Scientist: The target is a DUF6888 domain-containing protein from Cyanophyceae, possibly just one domain of it.

Its sequence is: MTNSEEQGANYSYEKYTAQLLTCFSLTYWATKMYLPVNVVRVDERTGQVFFLAGEETAILINRNGLWRLL

The starting binder is this nanobody: QLQLVESGGGLVQPGGSLRLSCEASGFTYSELNVAWYRQAPGKQRELVAFIDDDGFTMYADSVKGRFTISRDNAKNTVYLQMNSLRPEDTAIYYCAKPDYSSTGKRKTYWGKGTPVTVSS

Predicted structure:
């Protein structure tokens, strides 16, 4: 593998890795709590992810993967 | 008769510790998928921690490193060990367990709550 291709691919995955891990963890939690995952949406301006489980559990996932209830 | 009973709440000084218990009874399905929530006066109820029957755990960022969720399947009990308590942890703590109703609809069973006050 060339260093530039690996570094480019690694950089791309590393940029989103924390948000991907959080999104999976929240999806797993929602599934085990019998809550549908109703919305997953990226805000292109901020890079934050909005995650809605059921009707009322609204969560914001920051670029660093930390999440908080809204 | 399906019941979730929380216990272990109380008054504690900042920096102190409490261990909450959530005992589940009357469920015919023994899977202990349990979430702890808390609600301070005038605020929305918030998810604090979750544990499933495989040992997967999840924590709100505000409690990571301070709270630990665990379970004892023989006692049908889930615990929340709360260390390094802060005044902002003051709330009524509820445990919640999902199940399906007899008609197949999703239903969340809630305990009555156990109050936790962190102050001098």
């Amino acid at each position: 593998m060339t260093n530039s291709e690996e570094q480019g691919a690694n950089y791309s995955y590393e940029k989103y890795t924390a948000q991907l891990l959080t999104c999976f963890s929240l999806t797993y939690w929602a599934t085990k709590m019998y809550l549908p995952v109703n919305v997953v949406r990226v805000d292109e301006r901020t890079g934050q992810v909005f995650f809605l489980a059921g009707e009322e559990t609204a969560i914001l996932i920051n670029r660093n993967g930390l999440w908080r209830l809204l | 008769q399906l019941q979730l009973v929380e216990s272990g709440g109380g008054l504690v000084q900042p920096g102190g510790s409490l261990r909450l218990s959530c005992e589940a009874s009357g469920f015919t399905y023994s899977e202990l998928n349990v979430a702890w929530y808390r609600q301070a006066p005038g605020k929305q109820r918030e998810l604090v921690a979750f544990i499933d029957d495989d040992g997967f755990t999840m924590y709100a960022d505000s409690v990571k490193g301070r709270f630990t969720i665990s379970r004892d399947n023989a006692k049908n009990t889930v615990y929340l060990q709360m260390n390094s308590l802060r005044p902002e942890d003051t709330a009524i703590y509820y445990c919640a367990k999902p199940d399906y109703s007899s008609t197949g609809k999703r239903k969340t069973y809630w305990g009555k709550g156990t109050p936790v006050t962190v102050s001098s």

Numbering runs sequentially along each chain, not by an antibody scheme. Where is the site?

Colleague: It is a mostly helical stretch of the target from Phe24 to Tyr34, plus strand residues Leu66, Trp67 and Leu69 and the adjoining Leu70. All structures and binding effects here are computed, and would need experiments to confirm them.

Scientist: If binder Arg106 to Lys were the only mutation, would binding stay the same?

Colleague: Yes, it is predicted to stay about the same. Either side chain at this CDR3 position rests against target Tyr34, and both are long and positive. Binder Thr108 adds a hydrogen bond to the target's Met33 backbone, but the starting design remains the current lead.

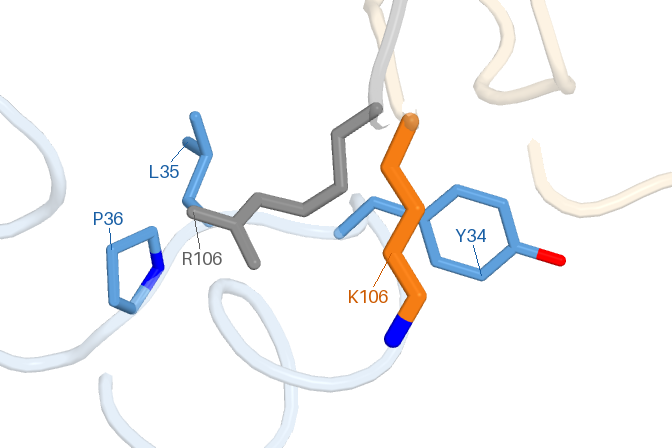
Arg106 to Lys near target Tyr34, with the old side chain gray, the new one orange and target residues blue. In every panel, a dashed line is a polar contact in that particular model; the text counts only contacts that most of the models share.

Scientist: Say we put Asn33 to Asp and Ala35 to Leu into CDR1. Gain, loss, or no real change?

Colleague: A predicted loss. Binder Asn33 only grazes target Lys32, while Ala35 sits against target Met33. The variant cannot be placed reliably. Leucine may crowd that spot, but either mutation could be responsible.

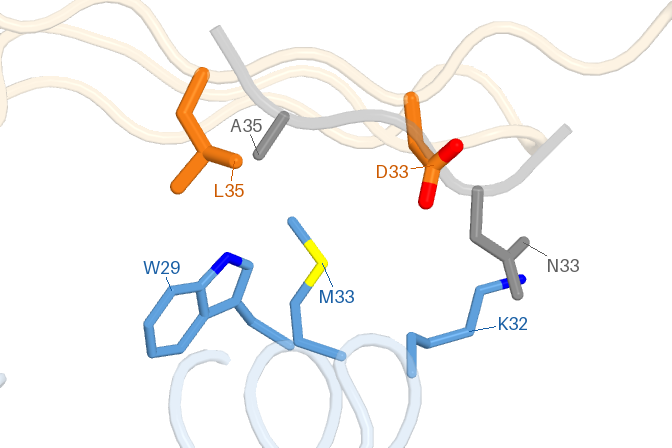
Ala35 to Leu and Asn33 to Asp beside target Trp29, Lys32 and Met33.

Scientist: Does Phe50 to Glu in CDR2 weaken binding?

Colleague: Yes, it is expected to. The phenylalanine ring lies against target Trp29, Lys32 and Met33, and with glutamate no dependable pose emerges. A charge probably suits this largely greasy patch poorly, even with a lysine nearby.

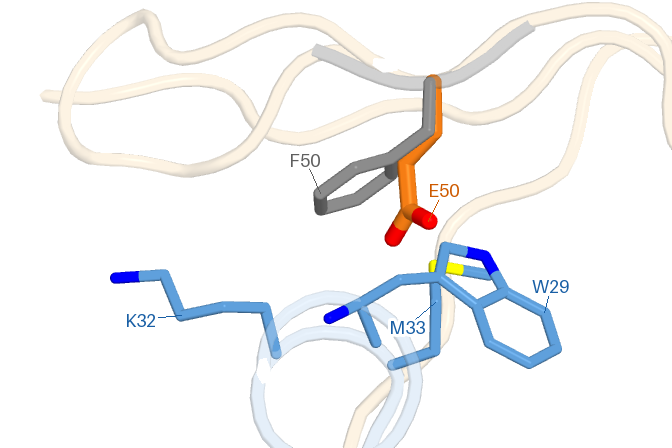
Phe50 to Glu, laid onto the earlier pose, with target Trp29, Lys32 and Met33.

Scientist: Should Thr108 to Val in CDR3 be avoided?

Colleague: No, it boosts predicted binding and becomes the current lead. Threonine has no steady target contact, whereas valine, similar in shape but nonpolar, meets the hydrophobic target Met33. Binder Gln44 also gains a hydrogen bond to the target's Leu70 backbone, though binder Asp53 loses its salt bridge to target Lys32 and binder Tyr100 leaves target Tyr34.

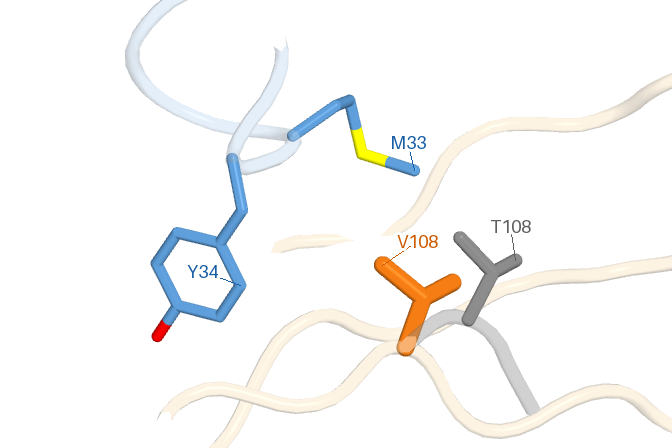
Thr108 to Val beside target Met33 and Tyr34.

Scientist: If Phe56 to Ile and Val108 to Phe were the only differences from the current lead, would binding hold steady?

Colleague: No, it is predicted to decrease. Phe56 in CDR2 covers target Ser25 and Tyr28, and Val108 touches target Met33. The variant's placement is uncertain, so the cause could be the ring removed, the ring added, or both.

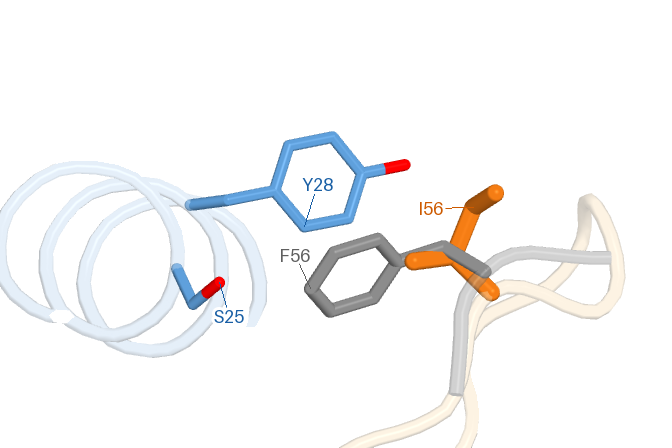
Phe56 to Ile beside target Ser25 and Tyr28.

Scientist: Suppose the binder gets Asp54 to Glu and Pro98 to Tyr. Gain, loss, or neither?

Colleague: A large computed loss. Asp54 in CDR2 only brushes target Tyr28 and Lys32, while Pro98 in CDR3 nestles against target Lys32, Met33 and Tyr34. No reliable pose results. A bulky tyrosine may not fit there, though this variant cannot separate the two mutations.

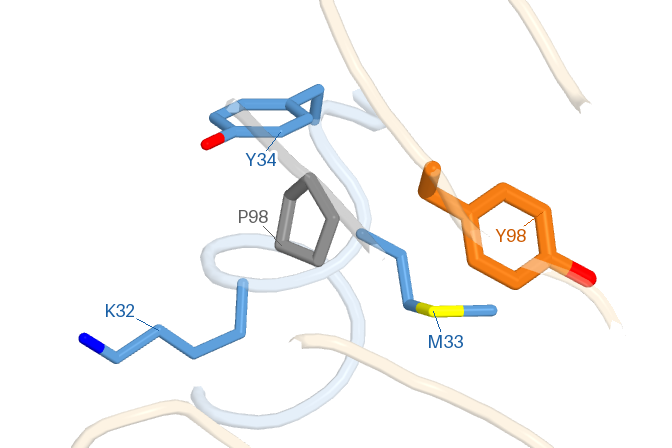
Pro98 to Tyr beside target Lys32, Met33 and Tyr34.

Scientist: Does Met58 to Leu in CDR2 weaken binding?

Colleague: No, it strengthens modelled binding and is carried forward. Methionine contacts target Ser25, Leu26 and Trp29; leucine trades the Leu26 contact for target Trp67. Its branched shape may fit better by the two tryptophans. Binder Asp53 also regains its salt bridge to target Lys32.

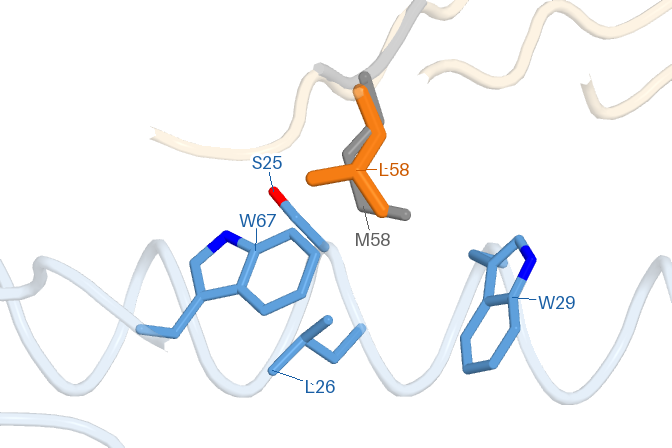
Met58 to Leu among target Ser25, Leu26, Trp29 and Trp67.

Scientist: Should the binder avoid Tyr59 to Phe together with Pro98 to Met?

Colleague: Yes, predicted binding drops sharply. Tyr59 in CDR2 hardly reaches target Trp67, whereas Pro98 lies against target Lys32, Met33 and Tyr34. That makes losing proline the likelier cause, but there is no trustworthy pose to inspect.

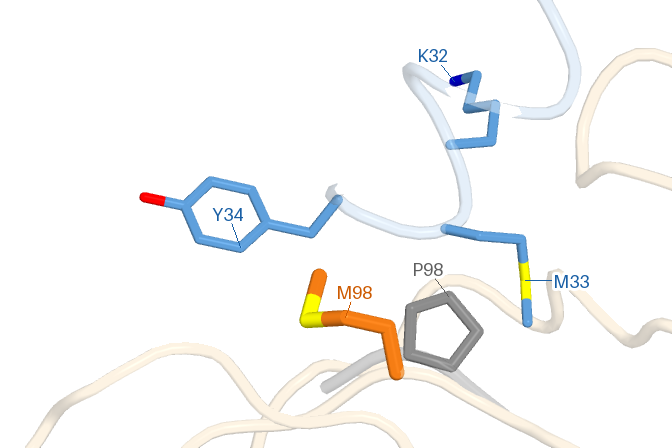
Pro98 to Met beside target Lys32, Met33 and Tyr34.

Scientist: With only Asp99 to Leu in CDR3, would binding remain the same?

Colleague: Yes, roughly, by the prediction, so the current lead stands. Both side chains merely skim target Tyr34, which may be why the chemistry matters little. Binder Asn33 and Tyr100 gain contacts with target Lys32 and Tyr34 respectively, while binder Ala60 loses target Trp67.

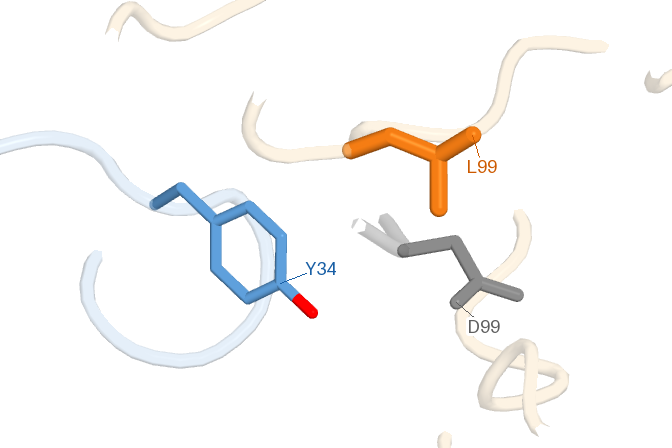
Asp99 to Leu near target Tyr34.

Scientist: Say we engineer Asp52 to Ser and Thr103 to Arg into the binder. Gain, loss, or no real change?

Colleague: A predicted gain, and both are kept. Asp52 in CDR2 touches target Tyr28 and Lys32, with a hydrogen bond to the first and a salt bridge to the second. Serine keeps only the packing against Tyr28. New hydrogen bonds join binder Tyr37 to target Trp29, binder Asp54 to target Tyr28, and the binder's Asp99 backbone to target Tyr34. The smaller serine may let its neighbours settle. Position 103 in CDR3 has no steady target contact either way, but arginine could still contribute.

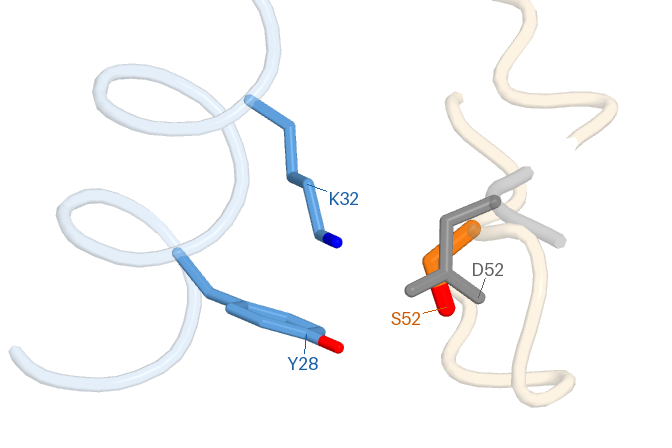
Asp52 to Ser beside target Tyr28 and Lys32.

Scientist: Does binder Ser52 to Leu weaken binding?

Colleague: Yes, the computed drop is large. Serine tucks against target Tyr28, and with leucine the binder finds no convincing placement. A branched hydrocarbon probably fits badly where polar serine and aspartate are both accommodated.

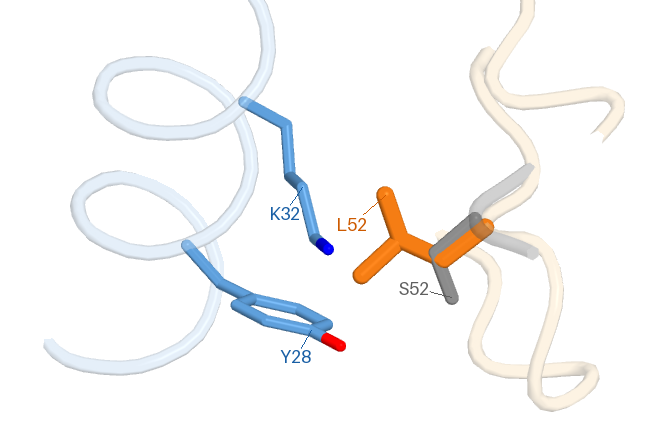
Ser52 to Leu, laid onto the earlier pose, with target Tyr28 and Lys32.

Scientist: Should binder Arg106 to Leu be avoided?

Colleague: Yes, expected binding falls steeply. Leucine still touches target Tyr34, but contacts shift elsewhere: binder Tyr37 loses its hydrogen bond to target Trp29, and binder Ser52 moves from target Tyr28 to Lys32. Since lysine is tolerated, length or positive charge may matter.

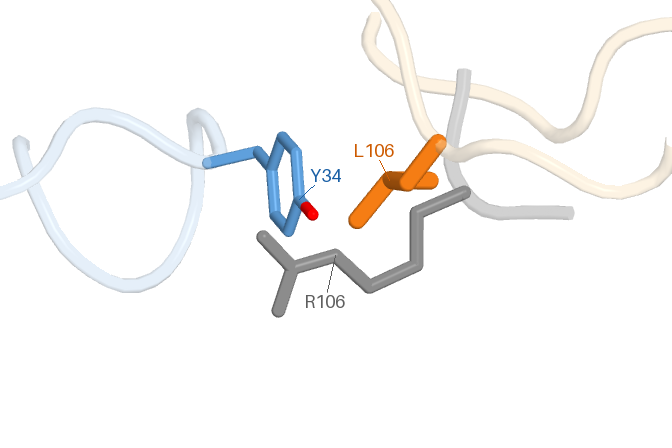
Arg106 to Leu beside target Tyr34.

Scientist: If Ala96 to Ile in CDR3 were the only difference, would binding be unchanged?

Colleague: No, it is predicted to decrease. Isoleucine presses on target Met33, which alanine scarcely reaches. However, binder Tyr37 loses its hydrogen bond to target Trp29, and binder Gln44 and Leu58 lose their packing with target Leu69 and Ser25. The added bulk may nudge the interface out of alignment.

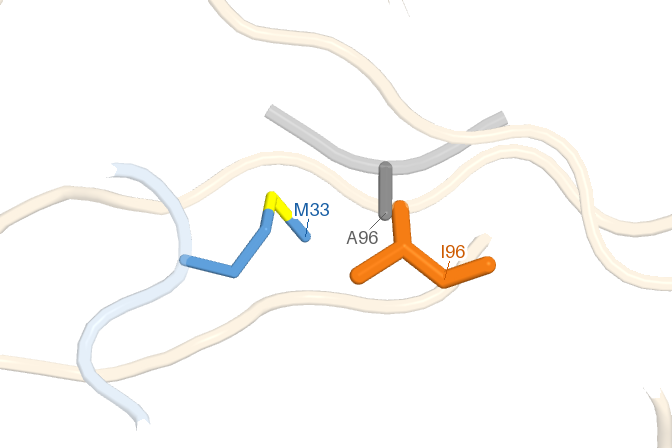
Ala96 to Ile beside target Met33.

Scientist: Take binder Pro98 to Met by itself. Gain, loss, or little change?

Colleague: A large predicted loss. Proline fits against target Lys32, Met33 and Tyr34, while methionine only grazes Lys32 and Tyr34. The contacts lost with Ala96 to Ile disappear here too. Proline's compact, rigid ring probably both fills the spot and shapes the loop.

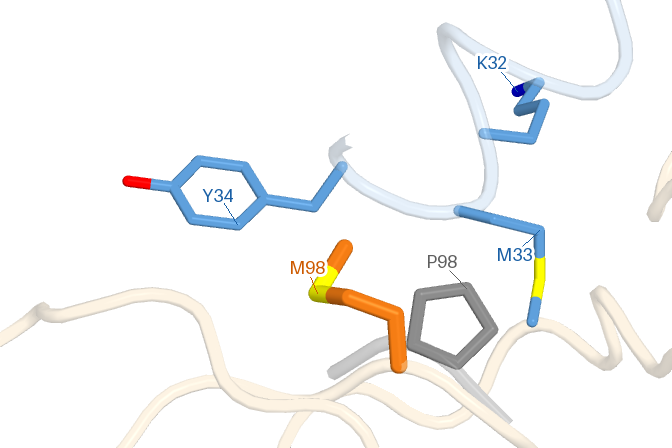
Pro98 to Met with target Lys32, Met33 and Tyr34.

Scientist: Does binder Val34 to Met, combined with Ser52 to Asp, weaken binding?

Colleague: Yes, in the model it does. Aspartate restores its hydrogen bond to target Tyr28 and salt bridge to target Lys32, but binder Asp54 and Tyr37 lose their hydrogen bonds to target Tyr28 and Trp29. That fits a preference for serine. Still, binder position 34 in CDR1, without steady target contact before or after, could act indirectly.

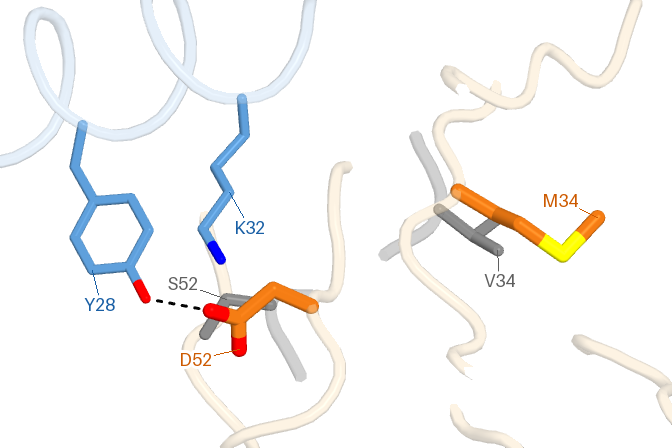
Ser52 to Asp and Val34 to Met, with target Tyr28 and Lys32.

Scientist: Should we avoid Phe50 to Asp with Arg106 to Met in the binder?

Colleague: Yes, computed binding drops heavily. The pair removes the ring lying on target Trp29, Lys32 and Met33 and the positive charge beside target Tyr34, leaving no credible pose. Either or both could be the cause.

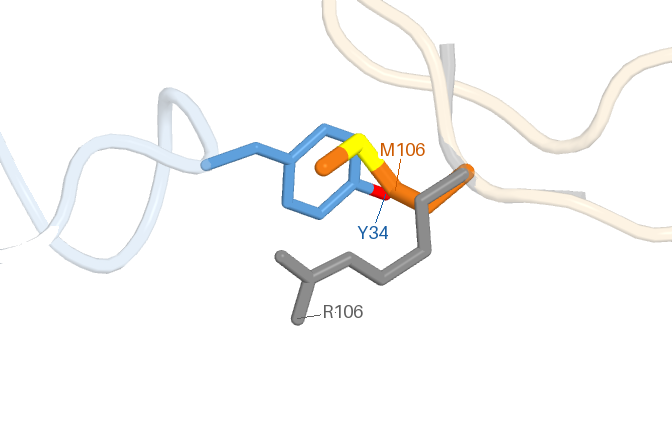
Arg106 to Met, laid onto the earlier pose, with target Tyr34.

Scientist: If Asn33 to Ile and Gly104 to Lys were the only differences from the current lead, would binding stay the same?

Colleague: No, it is predicted to increase, and this variant becomes the current lead. Isoleucine rests on target Lys32, which asparagine only brushes, plausibly using that lysine's hydrocarbon stem. Binder Tyr100 hydrogen-bonds to the same lysine's backbone, although binder Pro98 loses contact with it. Binder Tyr100 and Val108 also gain packing against target Tyr34. Position 104 in CDR3 makes no steady target contact either way, but the credit cannot be divided.

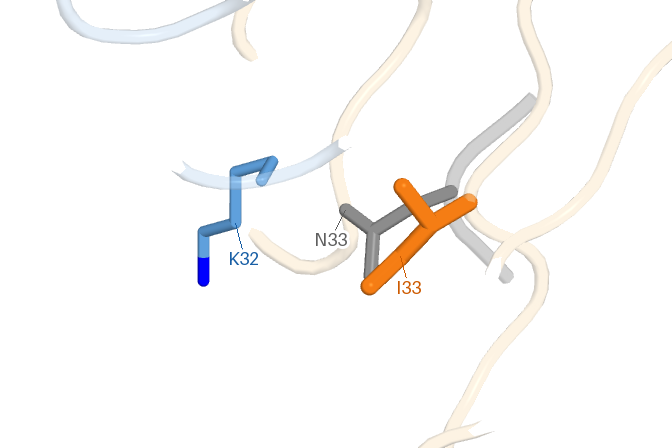
Asn33 to Ile beside target Lys32.

Scientist: Say we put Arg106 to Leu into this lead. Gain, loss, or no real change?

Colleague: A large modelled loss. The binder adopts a different pose. Where arginine lies on target Tyr34, leucine instead meets target Trp29, Met33 and Thr57, with a hydrogen bond from its backbone to Thr57. This suggests arginine helps favor the lead's arrangement.

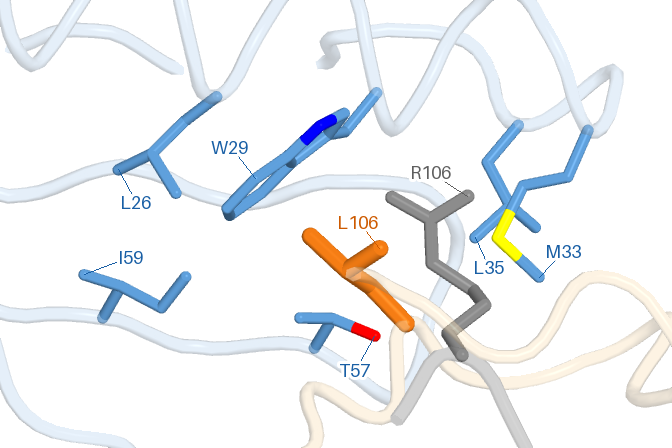
Arg106 to Leu, with the old binder laid onto the new pose, near target Trp29, Met33 and Thr57.

Scientist: Which design comes out best overall?

Colleague: The one carrying Asn33 to Ile, Asp52 to Ser, Met58 to Leu, Thr103 to Arg, Gly104 to Lys and Thr108 to Val. It is predicted to bind far better than the start, with a confidently modelled interface.

Its sequence is: QLQLVESGGGLVQPGGSLRLSCEASGFTYSELIVAWYRQAPGKQRELVAFISDDGFTLYADSVKGRFTISRDNAKNTVYLQMNSLRPEDTAIYYCAKPDYSSRKKRKVYWGKGTPVTVSS

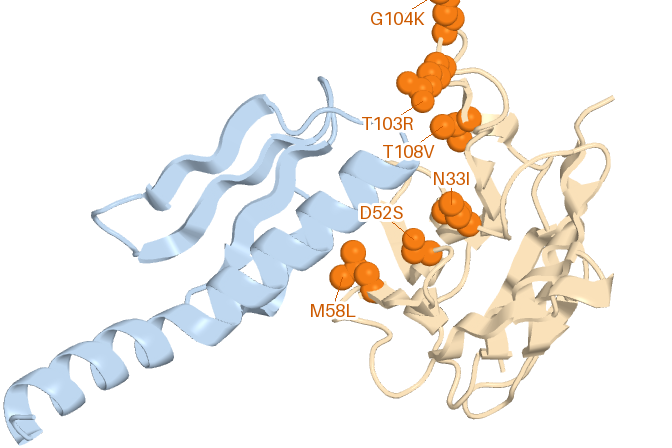
The final complex, with the target pale blue, the binder pale orange and side chains that differ from the start as orange spheres.

Scientist: So what does this target want from a binder?

Colleague: The predictions favor well-fitted nonpolar side chains over target Tyr28, Trp29, Lys32, Met33, Tyr34 and Trp67. On the binder, that means aromatic Phe50 and probably Phe56, branched Leu58 and Val108, and rigid Pro98. Ile33 and a small, polar Ser52 also look favorable, though each arrives with a second mutation. Position 106 does best long and positive. Around this core, binder Tyr37, Gln44, Asp54 and Asp61 supply hydrogen bonds, and Asp53 a salt bridge to target Lys32.

The predictions argue against an acid at binder position 50, leucine at 52 or 106, and extra bulk at 96, 98 and possibly 35. They also caution against judging a mutation by the contact it adds, since it may cost others across the interface.